# Interface mutations in a nanobody designed against SoxS

The starting design is a 117-residue nanobody (VHH) whose three CDR loops rest on a mostly helical surface of SoxS, the superoxide response transcriptional regulator of Enterobacterales. All structures and outcomes described here are computed predictions, with no experimental test behind them.

Target sequence: MSHQEIINTLTAWIDEHIDQPMNIDVVAKKSGYSKWYLQRMFRTVKRQTLGEYIRQRRLLMAAEALRTTERPIFDIAMDYGYVSQQTFSRVFRREFDRTPTDYRQSA

Starting nanobody: EVQLVESGGGLVQTGGSLRLSCTASGSIVLFINMGWYRQVPGTQYELVAGIYLPDRIKYEDSVKGRFTISRDNAKNTLYLQMNSLKPEDTGMYYCAGRLVLSRYDSWGQGTQVTVSS

Numbering is sequential along each chain and follows no antibody scheme. Residues belong to the nanobody unless attributed to SoxS or the target.

In CDR1, Val29 lies against SoxS Arg57, Leu30 against target Tyr53, Gln56 and Arg57, and Ile32 against target Glu95 and Phe96. In CDR2, Leu53 meets SoxS Phe96, and Pro54 meets target Arg67 and Tyr103. In CDR3, Val100 and Leu101 cover the helix around SoxS Leu59, and their backbones hydrogen-bond to target Gln56 and Glu95, respectively. Nanobody Arg98 forms a salt bridge with SoxS Glu95 and a hydrogen bond to its backbone.

Each trial mutates the parent, the best design so far, and is compared with it.

## Trial 1: Leu99→Ile

Leu99→Ile ranks better and is carried forward. Both side chains only graze SoxS Gln56, so the contacts do not explain the gain. The β-branched isoleucine may help set the shape of CDR3.

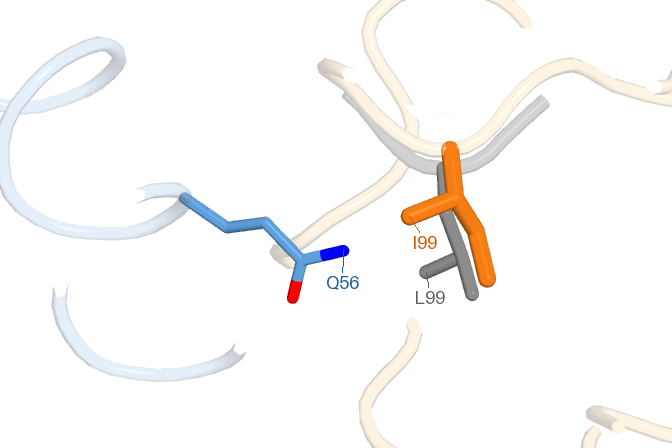
Leu99→Ile beside SoxS Gln56, with the old side chain in gray, the new one in orange and the target in blue. Dashes in these pictures mark polar contacts in a single prediction; a bond that most other predictions lack is treated as absent in the text.

## Trial 2: Ile32→Thr, Leu101→Met

With Ile32→Thr and Leu101→Met, predicted affinity falls sharply. In the parent, Ile32 rests on SoxS Phe96, and Leu101 fits among target Arg55, Gln56, Leu59 and Glu95. The variant cannot be placed reliably. A hydroxyl beside the aromatic ring or a flexible methionine in place of leucine could each loosen the packing.

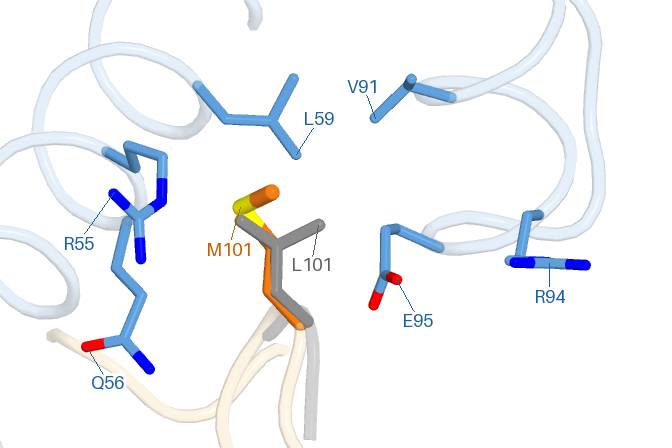
Leu101→Met with SoxS Arg55, Gln56, Leu59 and Glu95.

## Trial 3: Val29→Ile, Val100→Ile, Ser102→Arg, Asp105→Glu

Val29→Ile, Val100→Ile, Ser102→Arg and Asp105→Glu are together predicted to be helpful, and all are kept. Ile29 settles against SoxS Arg57, which valine only brushes in the parent. Ile100 retains valine's contacts and also reaches target Glu95 and Phe96. Arg102 gains a salt bridge to SoxS Glu52, while position 105 has no stable contact either way. Fuller packing and the new charge pair are both plausible contributors.

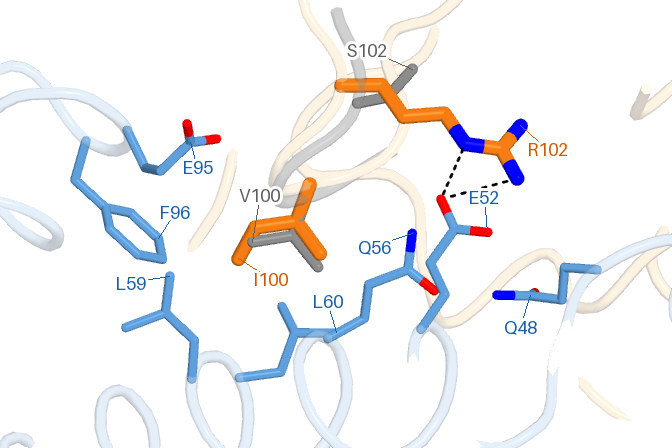
Val100→Ile and Ser102→Arg with SoxS Glu52, Gln56, Leu59, Leu60, Glu95 and Phe96.

## Trial 4: Pro54→Val

Pro54→Val is predicted to be harmless but no improvement, so the parent stays. This CDR2 position trades packing against SoxS Arg67 and Tyr103 for glancing contact with target Leu60 and Phe96. Nanobody Arg98 also loses its hydrogen bond to the backbone of target Glu95. The lost contacts appear dispensable here.

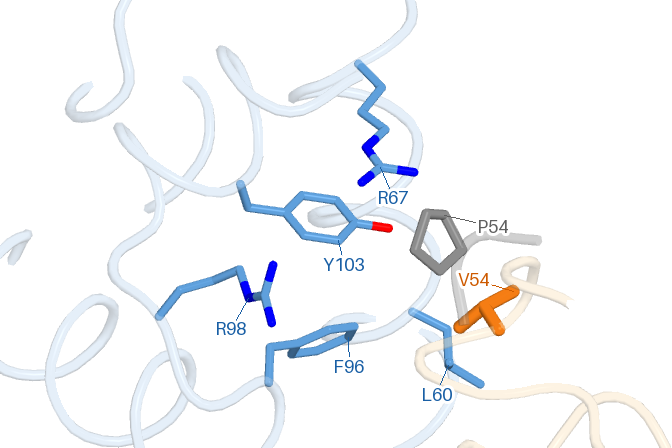
Pro54→Val with SoxS Leu60, Arg67, Phe96 and Tyr103.

## Trial 5: Ser27→Gly, Leu30→Asn, Pro54→Val

The variant with Ser27→Gly, Leu30→Asn and Pro54→Val is predicted to bind better and becomes the parent. Where Leu30 offers only packing, the amide of Asn30 hydrogen-bonds to SoxS Gln56 and Arg57 while still lying against them. The bond from Ser27 to target Lys46 gives way to one from the Gly26 backbone. Val54 now rests on SoxS Phe96, and Ile99 on target Gln56.

The gain comes despite loss of the Arg102 salt bridge and of the backbone-mediated bonds made by nanobody Arg98 and Ile100. A better polar match at position 30 may contribute, but it is not tested alone.

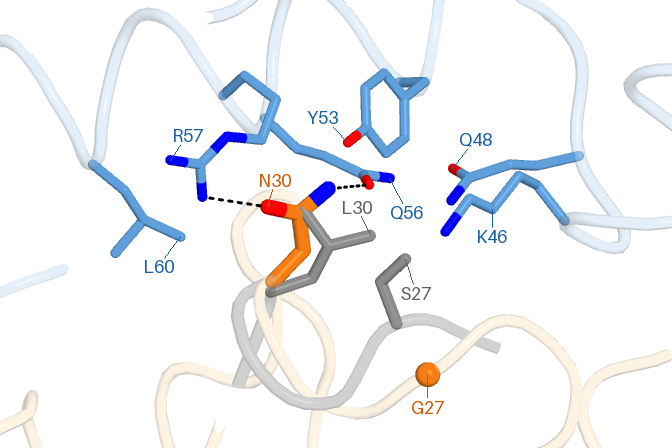
Leu30→Asn and Ser27→Gly with SoxS Lys46, Tyr53, Gln56, Arg57 and Leu60.

## Trial 6: Ile29→Ser, Val54→Pro, Ile99→Gly, Ile100→Val

The combination of Ile29→Ser, Val54→Pro, Ile99→Gly and Ile100→Val ranks far worse, and no dependable complex emerges. In the parent, these side chains cover SoxS Gln56, Arg57, Leu59, Leu60, Glu95 and Phe96. Trimming the isoleucines probably removes useful nonpolar surface, and glycine may also slacken CDR3.

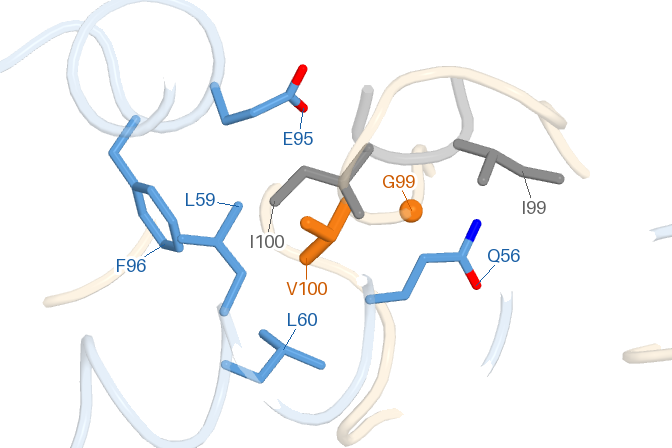
Ile100→Val and Ile99→Gly with SoxS Gln56, Leu59, Leu60, Glu95 and Phe96.

## Trial 7: Ile32→Leu, Leu53→Phe, Arg56→Asn, Arg98→Glu

Ile32→Leu, Leu53→Phe, Arg56→Asn and Arg98→Glu are jointly predicted to be very harmful. In the parent, Ile32 and Leu53 touch SoxS Phe96, Arg56 pairs with target Asp97, and nanobody Arg98 pairs with target Glu95. The variant's position is uncertain. Glu98 would be expected to repel SoxS Glu95, although the other lost salt bridge and the reshaped hydrophobic side chains could matter too.

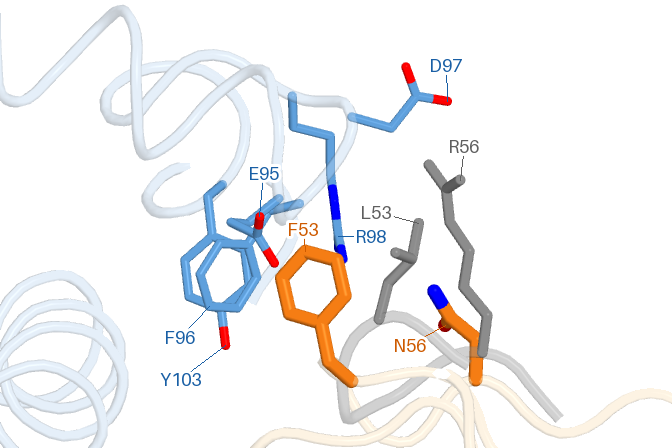
Leu53→Phe and Arg56→Asn near SoxS Phe96, Asp97 and Arg98, with the variant laid onto the parent's pose.

## Trial 8: Asn30→Phe, Ile32→Val, Val54→Pro, Arg103→Asp

Predicted affinity falls steeply with Asn30→Phe, Ile32→Val, Val54→Pro and Arg103→Asp. Phe30 spreads along the target helix but cannot make asparagine's hydrogen bonds to SoxS Gln56 and Arg57. The shorter Val32 keeps target Phe96 but loses target Glu95, Pro54 returns to SoxS Arg67 and Tyr103, and position 103 has no lasting contact. Gly26 and Ile29 also lose their contacts. New ones from Ile28, nanobody Arg98 and Ile100 apparently do not compensate.

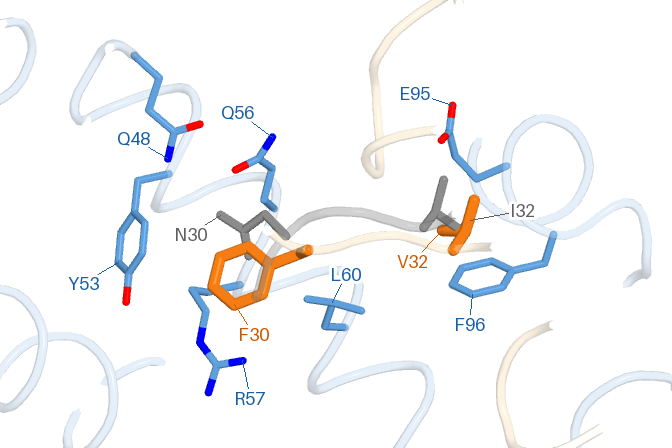
Asn30→Phe and Ile32→Val with SoxS Tyr53, Gln56, Arg57, Leu60, Glu95 and Phe96.

## Trial 9: Gly26→Ser, Leu53→Ile, Leu101→Trp

With Gly26→Ser, Leu53→Ile and Leu101→Trp, the nanobody is predicted to bind far worse and finds no convincing placement. In the parent, the backbones at these positions bond to SoxS Lys46, Arg98 and Glu95, respectively. Tryptophan may be too large for the Leu101 site beside target Leu59, but its effect cannot be separated from the others.

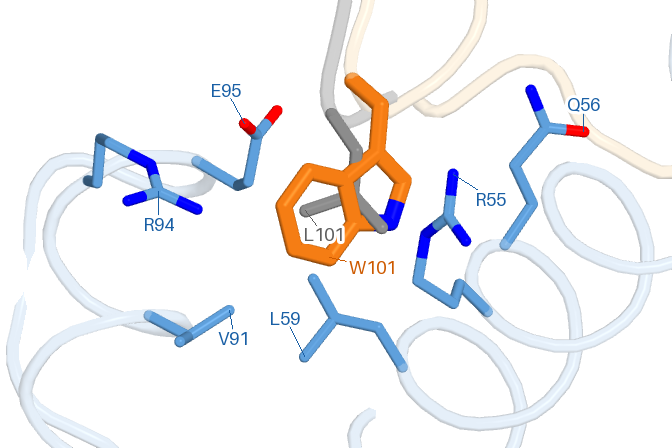
Leu101→Trp with SoxS Arg55, Gln56, Leu59, Val91, Arg94 and Glu95.

## Trial 10: Asn30→Thr, Ile32→Asn, Asp55→Gln

The variant carrying Asn30→Thr, Ile32→Asn and Asp55→Gln ranks far worse. Its geometry is unresolved, so only the parent offers clues. Threonine may not reproduce the bonds to SoxS Gln56 and Arg57, Asn32 puts a polar group against target Phe96, and neutral Gln55 cannot replace the salt bridges from Asp55 to SoxS Arg67 and Arg98.

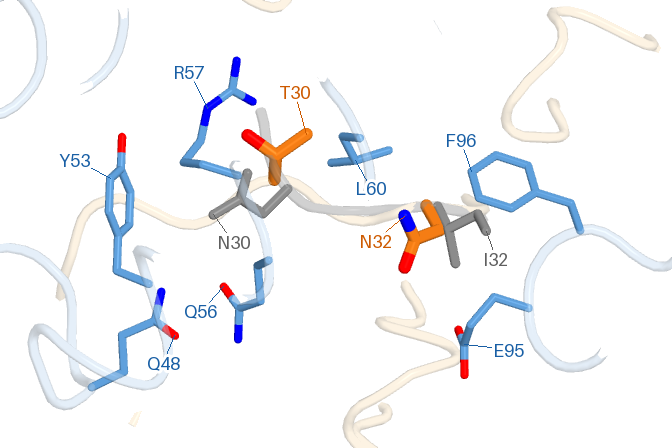
Asn30→Thr and Ile32→Asn near SoxS Gln56, Arg57, Glu95 and Phe96, with the variant laid onto the parent's pose.

## Trial 11: Ile29→Gln, Asn30→Leu

Ile29→Gln with Asn30→Leu is predicted to be harmful. Gln29 exchanges packing against SoxS Arg57 for a hydrogen bond to target Tyr53. Leu30 touches both of those residues but gives up the bonds to target Gln56 and Arg57. Although Arg102 gains a bond to SoxS Gln48, the result suggests that a nonpolar residue at 29 and a polar one at 30 suit this helix better than the reverse.

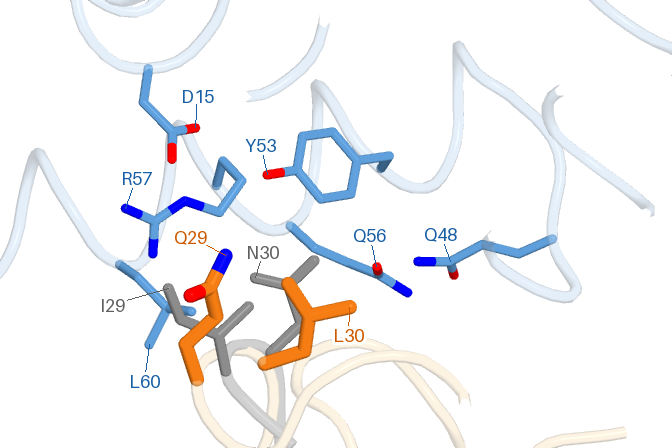
Asn30→Leu and Ile29→Gln with SoxS Tyr53, Gln56, Arg57 and Leu60.

## Trial 12: Met34→Leu, Val54→Pro, Arg103→Asp

Met34→Leu, Val54→Pro and Arg103→Asp bring a large fall in predicted affinity. Position 54 moves from SoxS Phe96 to target Arg67 and Tyr103, and Asn30 stops packing against target Arg57. Positions 34 and 103 have no stable contact before or after. Since proline and valine rank alike in trial 4, the contacts explain the size of the loss poorly. Altered loop support or overall charge may be involved.

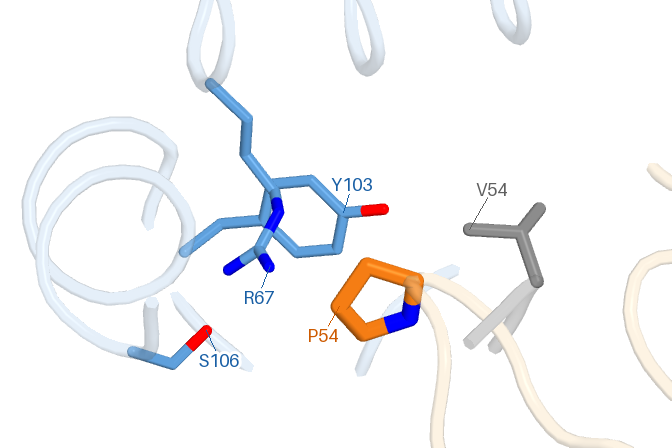
Val54→Pro near SoxS Arg67, Tyr103 and Ser106, with the parent laid onto the variant's pose.

## Trial 13: Gly26→Arg, Leu53→Ile, Val54→Ile, Ile100→Pro

Together, Gly26→Arg, Leu53→Ile, Val54→Ile and Ile100→Pro rank far worse, with no reliable bound structure. In the parent, Ile100 spans SoxS Gln56, Leu59, Leu60, Glu95 and Phe96. Proline would probably shorten that reach and constrain CDR3. The other mutations could disturb the Gly26 bond to target Lys46 or the CDR2 packing around target Phe96.

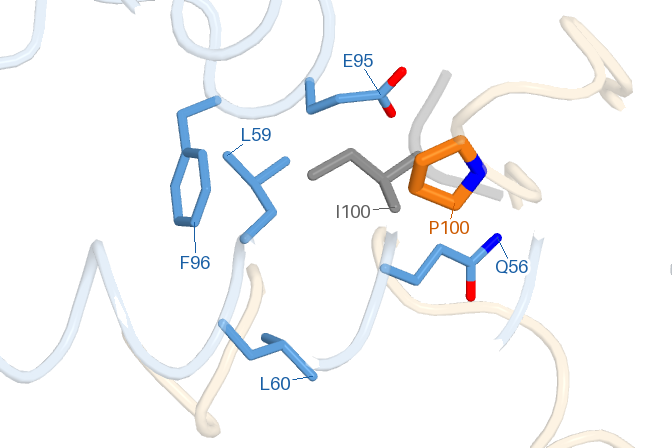
Ile100→Pro with SoxS Gln56, Leu59, Leu60, Glu95 and Phe96.

## Trial 14: Gly26→Ile, Ile29→Glu, Leu53→Glu, Arg56→Glu

Gly26→Ile, Ile29→Glu, Leu53→Glu and Arg56→Glu are predicted to be strongly harmful as a set. Glu29, Glu53 and Glu56 do form salt bridges, with SoxS Lys46, Arg98 and Arg67, respectively. However, position 56 no longer pairs with target Asp97, Asp55 loses target Arg67, and Val54 leaves target Phe96. Ile26 leans on SoxS Arg47 in place of glycine's backbone bond. The new charge pairs may not repay the displaced contacts and the cost of removing water from carboxylates.

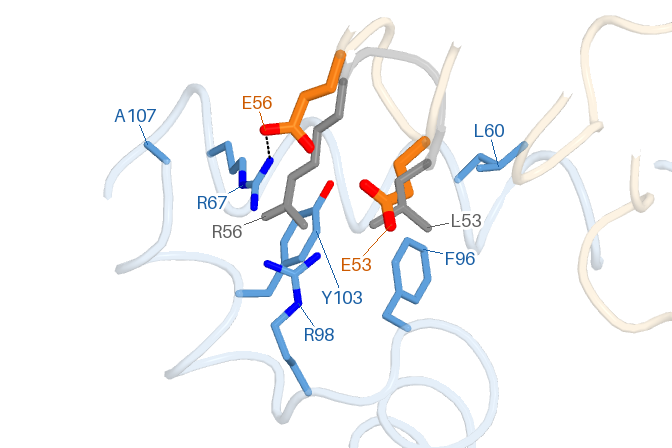
Leu53→Glu and Arg56→Glu near SoxS Arg67, Phe96, Arg98 and Tyr103, with the parent laid onto the variant's pose.

## Trial 15: Leu53→Gly, Tyr104→Asp

With Leu53→Gly and Tyr104→Asp, predicted affinity rises, and the variant replaces the parent from trial 5. Gly53 gives up contact with SoxS Phe96 but keeps the backbone bond to target Arg98. Position 104 has no persistent contact in either form, and Asn30 loses its packing against target Arg57. These contacts do not account for the gain, though they suggest that the Leu53 side chain is dispensable.

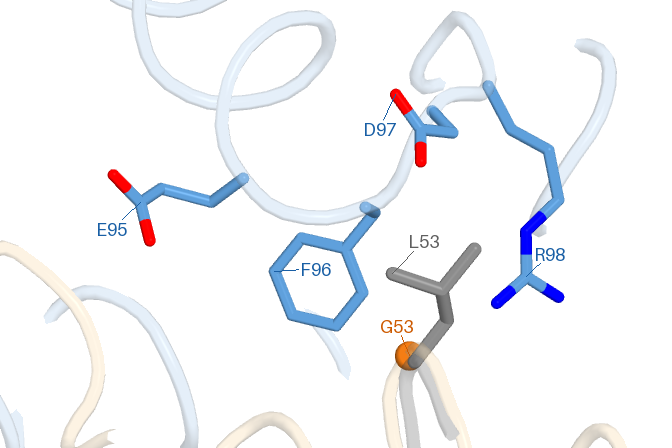
Leu53→Gly with SoxS Glu95, Phe96, Asp97 and Arg98.

## Trial 16: Val54→Phe

Val54→Phe alone is predicted to bind far worse. In this parent, valine sits against SoxS Phe96 and Tyr103, whereas phenylalanine meets target Leu60 and Phe96. Arg56 and Ile100 gain hydrogen bonds, but Asn30 no longer packs against target Gln56. The ring is probably too bulky to fit without shifting the neighbouring loops.

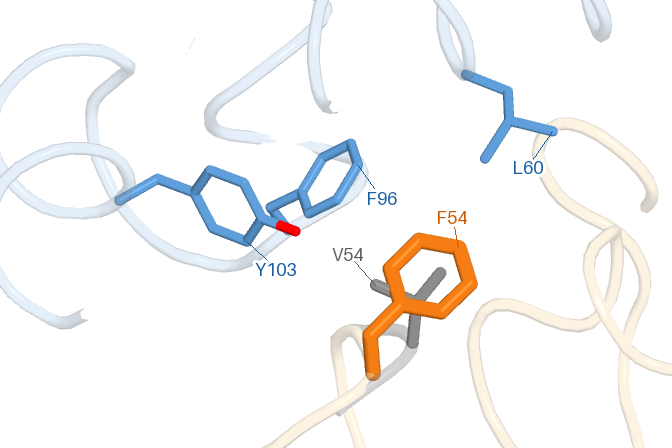
Val54→Phe with SoxS Leu60, Phe96 and Tyr103.

## The final design

The best design is that of trial 15, which ranks far better than the start and has a confidently predicted interface. It carries Ser27→Gly, Val29→Ile, Leu30→Asn, Leu53→Gly, Pro54→Val, Leu99→Ile, Val100→Ile, Ser102→Arg, Tyr104→Asp and Asp105→Glu.

Final nanobody: EVQLVESGGGLVQTGGSLRLSCTASGGIINFINMGWYRQVPGTQYELVAGIYGVDRIKYEDSVKGRFTISRDNAKNTLYLQMNSLKPEDTGMYYCAGRIILRRDESWGQGTQVTVSS

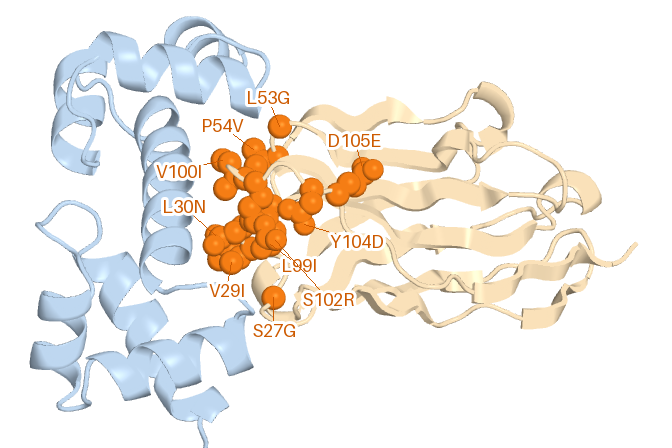
The final complex, with SoxS in pale blue, the nanobody in pale orange and the side chains that differ from the start as orange spheres.

## What SoxS wants from a binder

The predictions favor branched aliphatic side chains at the centre of the interface: Ile100 and Leu101 over the helix around SoxS Leu59, and Ile32 and Val54 against target Phe96. Isoleucine is also preferred to leucine at 99, the only gain traced to a single mutation.

Around this core they favor matched polar groups. Asn30 bonds to SoxS Gln56 and Arg57 beside a nonpolar Ile29, Asp55 pairs with target Arg67 and Arg98, and nanobody Arg98 pairs with target Glu95. Glycine suffices at 26 and 53, which bond through the backbone. Most of these preferences are inferred from grouped mutations.

The predictions disfavor phenylalanine at 54. Less directly, they argue against replacing Ile32 or Leu101, shrinking Ile99 or Ile100, returning a hydrophobic residue to 30, removing the charges of Asp55 or nanobody Arg98, and placing aspartate at 103. Added salt bridges or hydrogen bonds do not guarantee higher predicted affinity when existing contacts are displaced.